User: The target is archaeal prefoldin subunit beta: MSSGQLPPEVQQKVQKAQQLQQKAQNVSVQKQRSESRLDQIEEAIEELEETSEDTKVFKSLGDVIIEKESPDKLKGELEEEKEDLELRVKTLEKQEDKIKNKLQELQQEIQQQVGGAGGGNMPPGEAG

The starting minibinder is: GRRRARRVRYRFILIPISNPSEAAAAARARYEEAAEEVMDEPMTDEELLEFLQRIVRLIRRLAEENNDDGDDSDVEIIVIVTEEEADDDDQ

Predicted complex (target, then binder):
Amino acid sequence: MSSGQLPPEVQQKVQKAQQLQQKAQNVSVQKQRSESRLDQIEEAIEELEETSEDTKVFKSLGDVIIEKESPDKLKGELEEEKEDLELRVKTLEKQEDKIKNKLQELQQEIQQQVGGAGGGNMPPGEAG
Amino acid sequence: GRRRARRVRYRFILIPISNPSEAAAAARARYEEAAEEVMDEPMTDEELLEFLQRIVRLIRRLAEENNDDGDDSDVEIIVIVTEEEADDDDQ
């Protein structure tokens, strides 16, 4: 008599599935933030490509603003950061895929236990 | 001939913040719009640095007010100063 509708093993799987759904949301948010950072870096790179060598460019560090040697130097720094972010997005995508696969597996187990074995834990209607 | 009407534009790109608070976005837009006005004399490097320093502090302050929980560690602002004058092609 552990629960009205579901055996404890199924309830534990349902709780785990909810935890995986929350983790997938967290990973998705982190991916979206990394993609937004990428968009800003790409915008900066595009604008730097259209500048002359005499264009003054600055980058903040906290509340301090620092003049960079040239647009090409700043662009190089941003391109390196872009590559790092692209790798981070790929890592987050792989994490998201793993969670999705575990979630699908768990949901299939729950469905099999509720559809076949789960009925054994609640009184059948005897109608058959 | 050279034209005295020079237009200096400041572009502020906030990294990693793509969607800054409304107050920070408004401050960014205000200073970008204001910088499109015609300037009679260019700022010295020292004057420009002080100007940009004040704007960066304002934008970060506004972003922090809207984001109490976040340490925006390493929020970076890139500033590109573009001169929009036609005297490159002396016609």
């Amino acid at each position: 008599m552990s629960s009205g509708q579901l055996p404890p093993e199924v309830q534990q799987k349902v709780q785990k599935a909810q935890q995986l759904q929350q983790k997938a949301q967290n990973v998705s948010v982190q991916k979206q933030r990394s993609e937004s950072r990428l968009d800003q870096i790409e915008e900066a790179i595009e604008e730097l490509e259209e500048t002359s060598e005499d264009t003054k460019v600055f980058k903040s560090l906290g509340d301090v603003i620092i003049e960079k040697e040239s647009p090409d130097k700043l662009k190089g720094e941003l391109e390196e950061e872009k590559e790092d972010l692209e790798l981070r997005v790929k890592t987050l995508e792989k994490q998201e895929d793993k969670i999705k696969n575990k979630l699908q597996e768990l949901q299939q187990e729950i469905q099999q236990q509720v559809g076949g074995a789960g009925g054994g834990n609640m009184p059948p209607g005897e109608a058959g | 001939g050279r034209r005295r009407a020079r237009r200096v534009r400041y572009r502020f790109i906030l990294i990693p913040i793509s969607n800054p608070s409304e107050a920070a976005a408004a401050a960014r837009a205000r200073y970008e719009e204001a910088a499109e006005e015609v300037m009679d004399e260019p700022m010295t490097d020292e004057e420009l640095l002080e100007f940009l320093q004040r704007i960066v502090r304002l934008i970060r302050r506004l972003a922090e007010e809207n984001n109490d929980d976040g340490d925006d560690s390493d929020v970076e602002i890139i500033v590109i100063v573009t001169e929009e004058e036609a005297d490159d092609d002396d016609q």

Where do they meet?

Expert: The binder's second strand pairs with target strand residues Lys56 to Ser60. Its second helix covers target Phe58 and Gly62 to Ile65, while its first strand lies along the target helix spanning Arg37 to Glu47. All structures and outcomes here are computed, with no experimental confirmation.

User: What do the binder edits p.Leu14Glu, p.Leu48Ile, p.Val75Gln and p.Ile78Ala do?

Expert: Binder Leu48 and Ile78 rest against target Phe58 and Leu78, while Leu14 and Val75 graze target Gln40 and Ser60. The predicted effect is strongly negative. No reliable complex forms, perhaps because hydrophobic surface is lost.

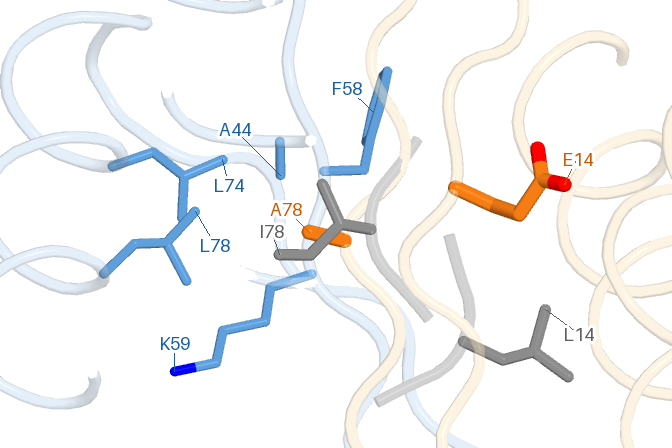
Edits p.Ile78Ala and p.Leu14Glu with target Ala44, Phe58 and Leu78, showing old side chains in gray, new ones in orange and target residues in blue. Only one of the repeated predictions is pictured each time, with dashes for its possible hydrogen bonds; the text goes by what most predictions agree on, which may be fewer bonds.

User: And p.Ile13Tyr, p.Ser18Tyr, p.Glu76Thr and p.Val81Glu?

Expert: In order, the original residues contact target Ala44, Gln40, Lys59 and Phe58. This mutant has a large negative predicted effect and no dependable placement. Added bulk or a charge beside target Phe58 could be responsible.

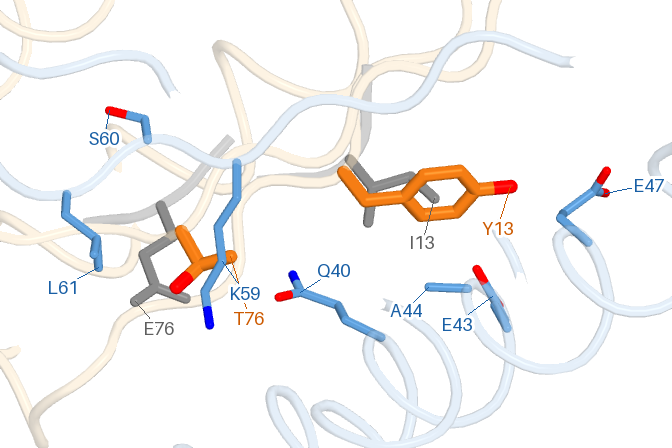
Edits p.Ile13Tyr and p.Glu76Thr with target Ala44 and Lys59.

User: What about p.Ile13Val, p.Ile15Val, p.Ser18Gly and p.Val79Leu?

Expert: The first three touch the target helix between Arg37 and Ala44; binder Val79 meets target Phe58. The predicted effect is positive, making this the baseline. The new valines reach target Glu47, Glu43 and Ala44, Gly18's backbone bonds to target Gln40, and Leu79 keeps the strand pairing. Smaller side chains may let the first strand settle better, though no edit is isolated.

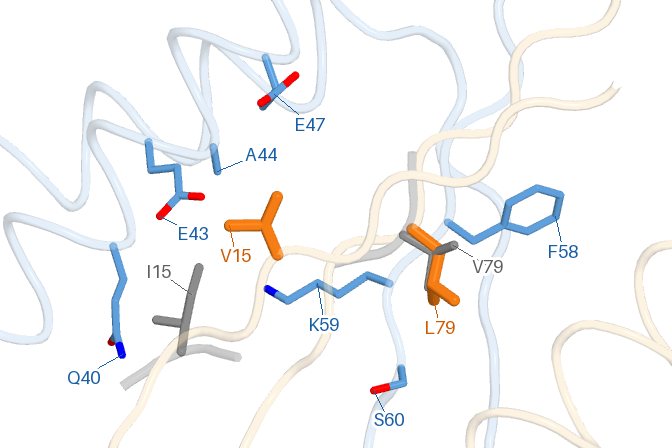
Edits p.Val79Leu and p.Ile15Val with target Glu43, Ala44 and Phe58.

User: How do p.Ile17Glu, p.Arg57Lys, p.Ile77Thr and p.Val81Ser fare?

Expert: Binder Ile17 lies against target Arg37, Gln40 and Ile41, Arg57 skims target Asp63, and Ile77 and Val81 pair with the target strand. The prediction is sharply negative, with no convincing complex. Backbone pairing probably needs hydrophobic support.

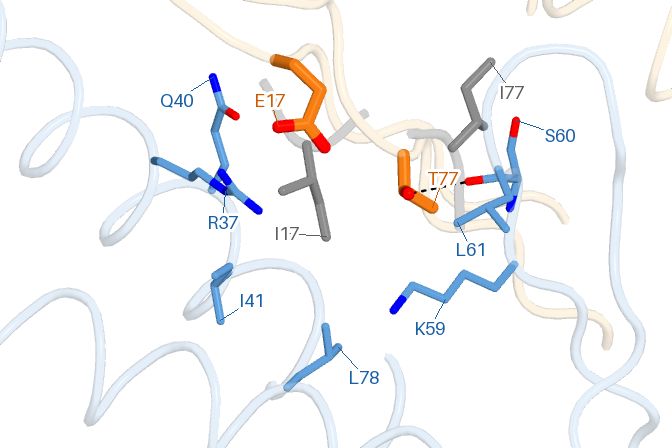
Edits p.Ile17Glu and p.Ile77Thr with target Ile41 and Ser60.

User: And p.Pro16Leu with p.Val56Lys?

Expert: Binder Pro16 grazes target Gln40; Val56 sits against target Ser60 and Ile65. The predicted effect is negative. Leu16 gains a backbone bond to target Gln40, but the lysine finds no steady partner, suggesting that position prefers a compact, nonpolar residue.

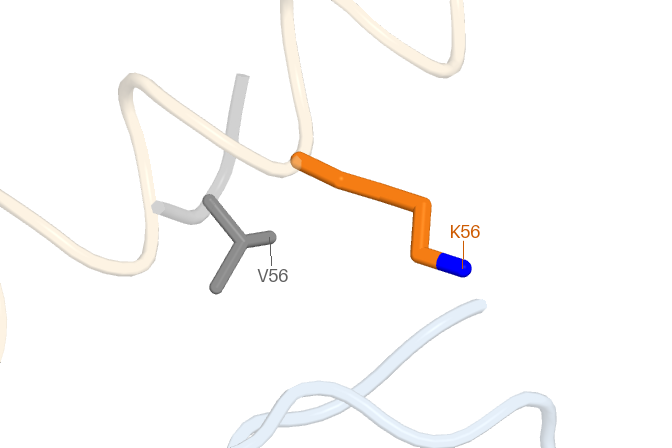
Edit p.Val56Lys, with the old binder overlaid on the new pose and no target residue close enough to draw.

User: What of p.Leu49Met with p.Leu79Glu?

Expert: Both leucines press on target Phe58. A large negative effect is predicted, and docking becomes unreliable. Burying a charge against that ring is a plausible cause.

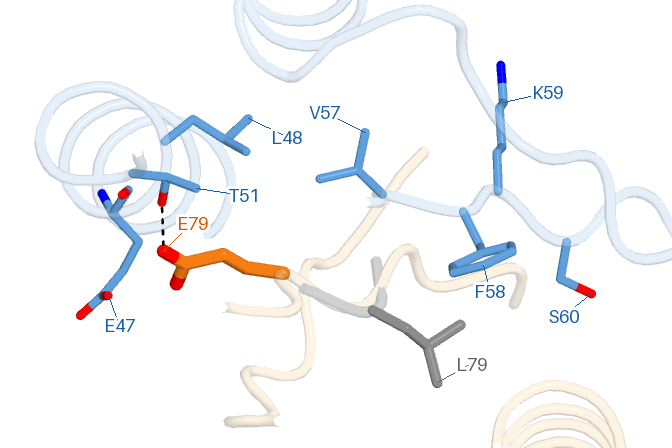
Edit p.Leu79Glu with target Val57, Phe58 and Lys59.

User: And p.Ile78Phe with p.Ile80Met?

Expert: Binder Ile78 touches target Lys59 and Leu74; Ile80 touches target Glu47, Leu48 and Val57. The predicted effect is strongly negative. The replacements keep those partners and add target Leu78 and Ala44, while binder Val15 loses target Glu43. These contacts hardly explain the drop; isoleucine may simply support the strand better.

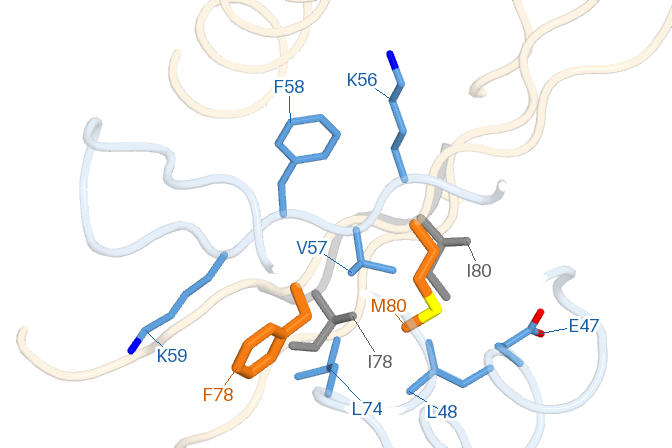
Edits p.Ile80Met and p.Ile78Phe with target Leu48, Val57 and Leu74.

User: What about p.Val13His and p.Asp71Glu?

Expert: Binder Val13 leans on target Glu47, and Asp71 brushes target Arg33. The predicted effect is neutral, so the baseline stays. His13 only grazes its partner and Glu71 has none, suggesting both contacts are dispensable.

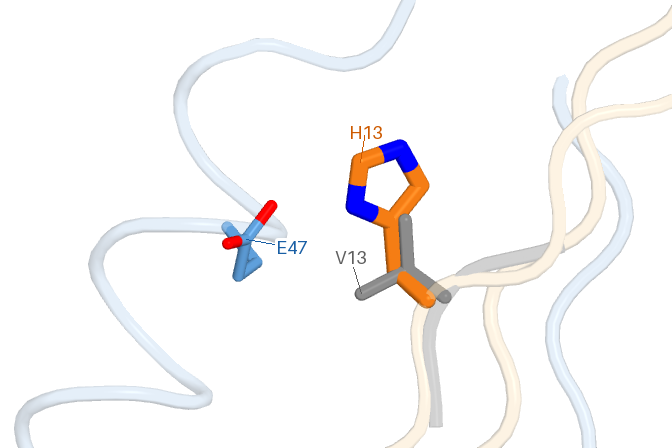
Edit p.Val13His with target Glu47.

User: And p.Pro16Arg, p.Asp45Asn, p.Glu76Asn and p.Ile77Asn?

Expert: Binder Asp45 forms a salt bridge with target Lys56, as Glu76 does with target Arg37 and Lys59. Pro16 skims target Gln40, and Ile77 pairs with target Ser60. The prediction comes out heavily negative. Pairing survives, but the salt bridges vanish, and the new hydrogen bonds apparently cannot compensate.

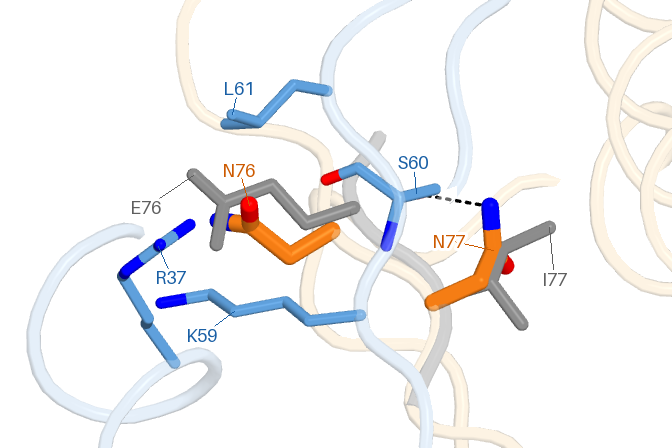
Edits p.Glu76Asn and p.Ile77Asn with target Arg37, Lys59 and Ser60.

User: How about p.Arg60Phe with p.Asp72Thr?

Expert: Binder Arg60 touches target Gly62 and bridges to target Asp63; Asp72 has no steady partner. A positive predicted effect makes this the baseline. Phe60 covers both target residues, Thr72 stays free, and binder Gln53 gains bonds to the backbone of target Asp63 and Ile65. The ring may seat well on this loop, though the edits' contributions cannot be separated.

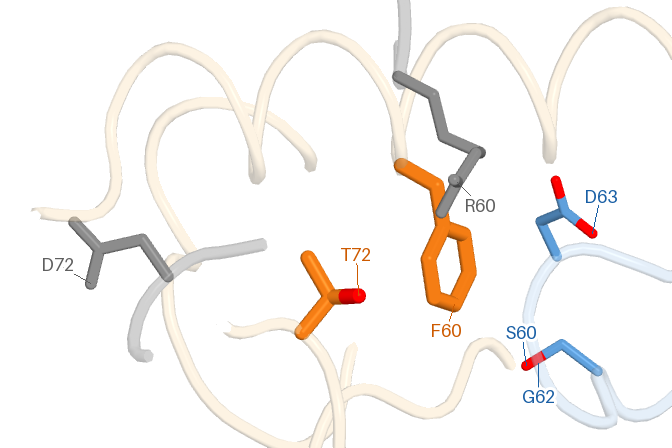
Edits p.Arg60Phe and p.Asp72Thr with target Gly62 and Asp63.

User: And p.Gln53Leu with p.Ile80Arg?

Expert: Binder Gln53 makes those backbone bonds, while Ile80 nestles against target Leu48 and Val57. The predicted effect is severely negative, leaving no credible complex. Leucine's side chain cannot hydrogen-bond, and arginine probably suits the hydrophobic patch poorly.

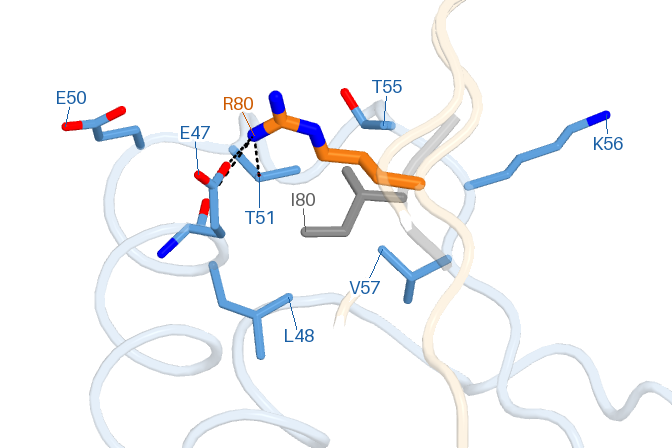
Edit p.Ile80Arg with target Glu47, Leu48 and Val57.

User: What do p.Val13Arg, p.Val15Asp, p.Asp74Tyr and p.Ile77Phe do?

Expert: The valines contact target Glu47, Glu43 and Ala44; Asp74 and Ile77 bond to target Arg37 and Ser60. Here the prediction is strongly negative. The binder shifts, Asp15 and Tyr74 lose contact, and Arg13 approaches target Arg37. Lost packing and charge repulsion may both contribute.

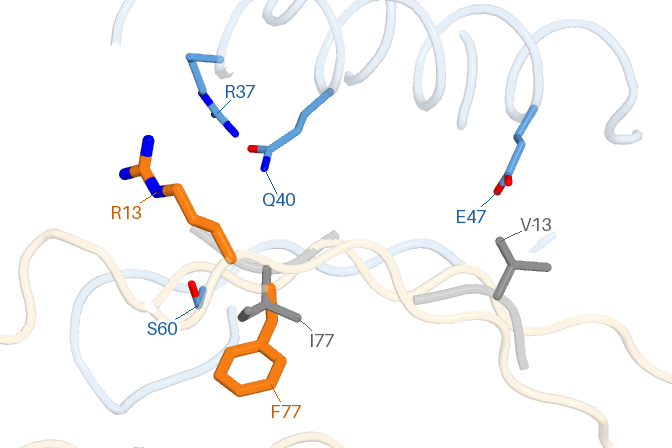
Edits p.Ile77Phe and p.Val13Arg with target Arg37, Glu47 and Ser60.

User: And p.Asp45Gln, p.Gln53Met, p.Arg57Ala and p.Leu79Ile?

Expert: Binder Asp45 bridges to target Lys56, Gln53 and Arg57 engage target Asp63, and Leu79 covers target Phe58 and Ile65. Together the edits have a negative predicted effect. Ile79 keeps its contacts, but the salt bridge becomes a hydrogen bond, Met53 loses the bonds to target backbone and Ala57 scarcely reaches. Weaker polar anchoring is a likely explanation.

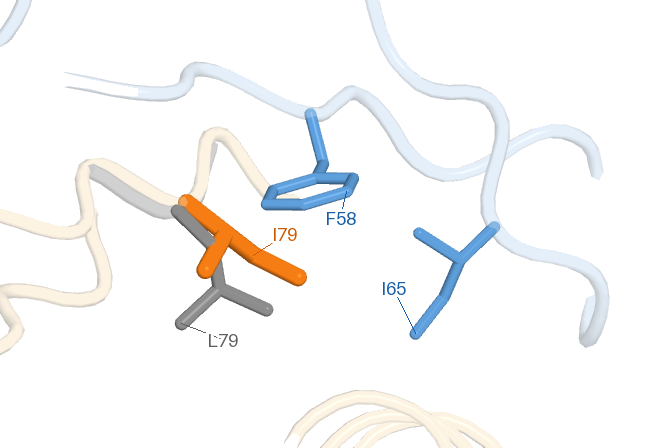
Edit p.Leu79Ile with target Phe58 and Ile65.

User: What about p.Glu33Arg, p.Asp40Pro, p.Leu48Asn and p.Phe60Lys?

Expert: Binder Glu33 and Asp40 lack steady contacts, Leu48 grazes target Lys56 and Phe58, and Phe60 covers target Gly62 and Asp63. The predicted effect is large and negative, although Asn48 touches target Phe58 and Lys60 bridges to target Asp63. First-strand contacts also rearrange. Losing the ring or disturbing the binder's fold could matter.

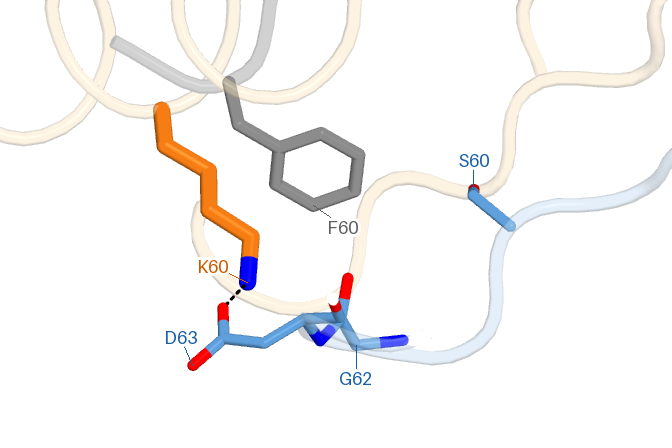
Edit p.Phe60Lys with target Gly62 and Asp63.

User: And p.Asn19Asp with p.Leu49Phe?

Expert: Binder Asn19 has no steady partner; Leu49 touches target Phe58. The prediction is essentially unchanged, and the baseline stands. Asp19 brushes target Arg33 and Phe49 moves to target Ile65, seemingly an even trade.

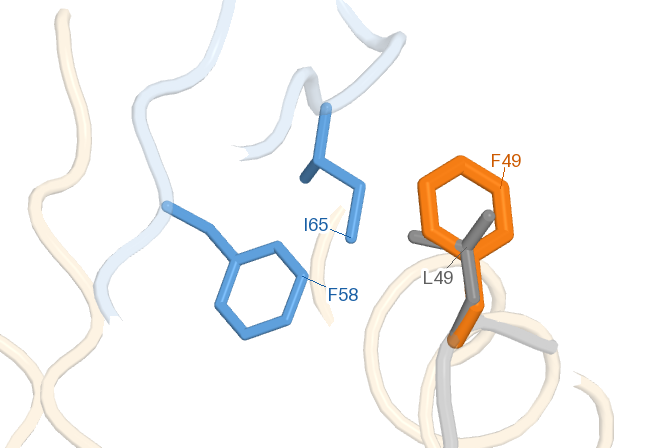
Edit p.Leu49Phe with target Phe58 and Ile65.

User: How do p.Pro16Ala, p.Gly18Lys, p.Glu76Lys and p.Val81Ser fare?

Expert: Binder Pro16 and Gly18 adjoin target Gln40, Glu76 bridges to target Arg37, and Val81 rests on target Phe58. A strongly negative effect is predicted, with no trustworthy placement. Charge reversal and lost packing are both plausible causes.

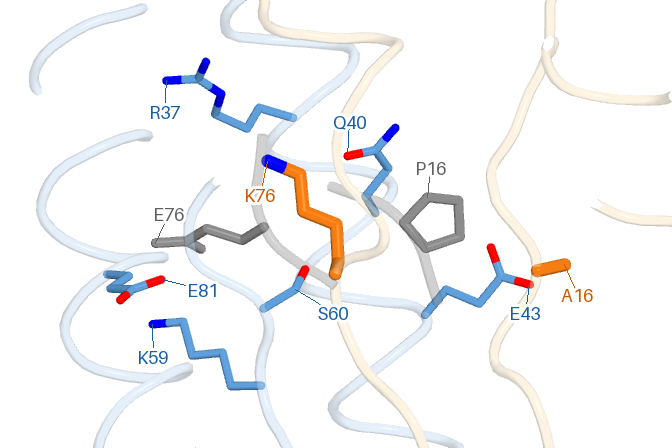
Edits p.Glu76Lys and p.Pro16Ala with target Arg37, Gln40 and Lys59.

User: Which design is best overall?

Expert: The baseline carrying p.Ile13Val, p.Ile15Val, p.Ser18Gly, p.Arg60Phe, p.Asp72Thr and p.Val79Leu has a confidently predicted interface, far better than the start's. Its sequence is: GRRRARRVRYRFVLVPIGNPSEAAAAARARYEEAAEEVMDEPMTDEELLEFLQRIVRLIFRLAEENNDDGDTSDVEIILIVTEEEADDDDQ

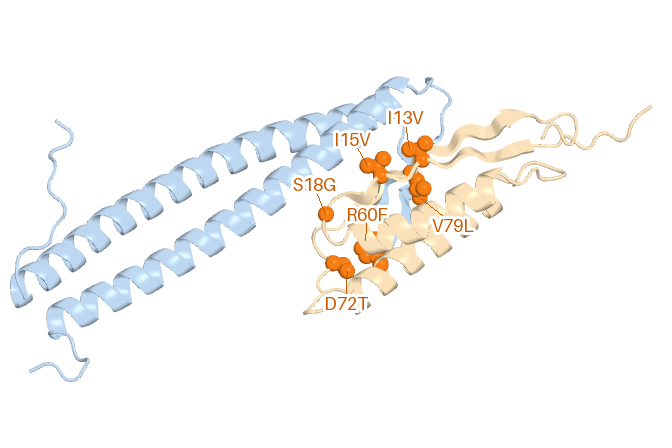
The final complex, with the target pale blue, the binder pale orange and changed side chains as orange spheres.

User: What does this target want from a binder?

Expert: The predictions favor a hydrophobic strand at binder positions 77 to 81, paired with the target strand and packed around target Phe58. They favor valine at 15, isoleucine at 17 and glycine at 18 against the target helix. On the binder's second helix, they favor nonpolar residues at 49, 52 and 56, glutamine at 53 to bond with target backbone, and phenylalanine at 60 over the target loop. Acidic residues at binder 45 and 76 complement target Lys56 and Arg37.

Because the edits come in groups, individual preferences remain inferences. Still, the predictions argue against charges at binder 15, 17, 56 and 79 to 81, against removing the polar anchors, and against adding bulk at 78 and 80 merely to gain contacts.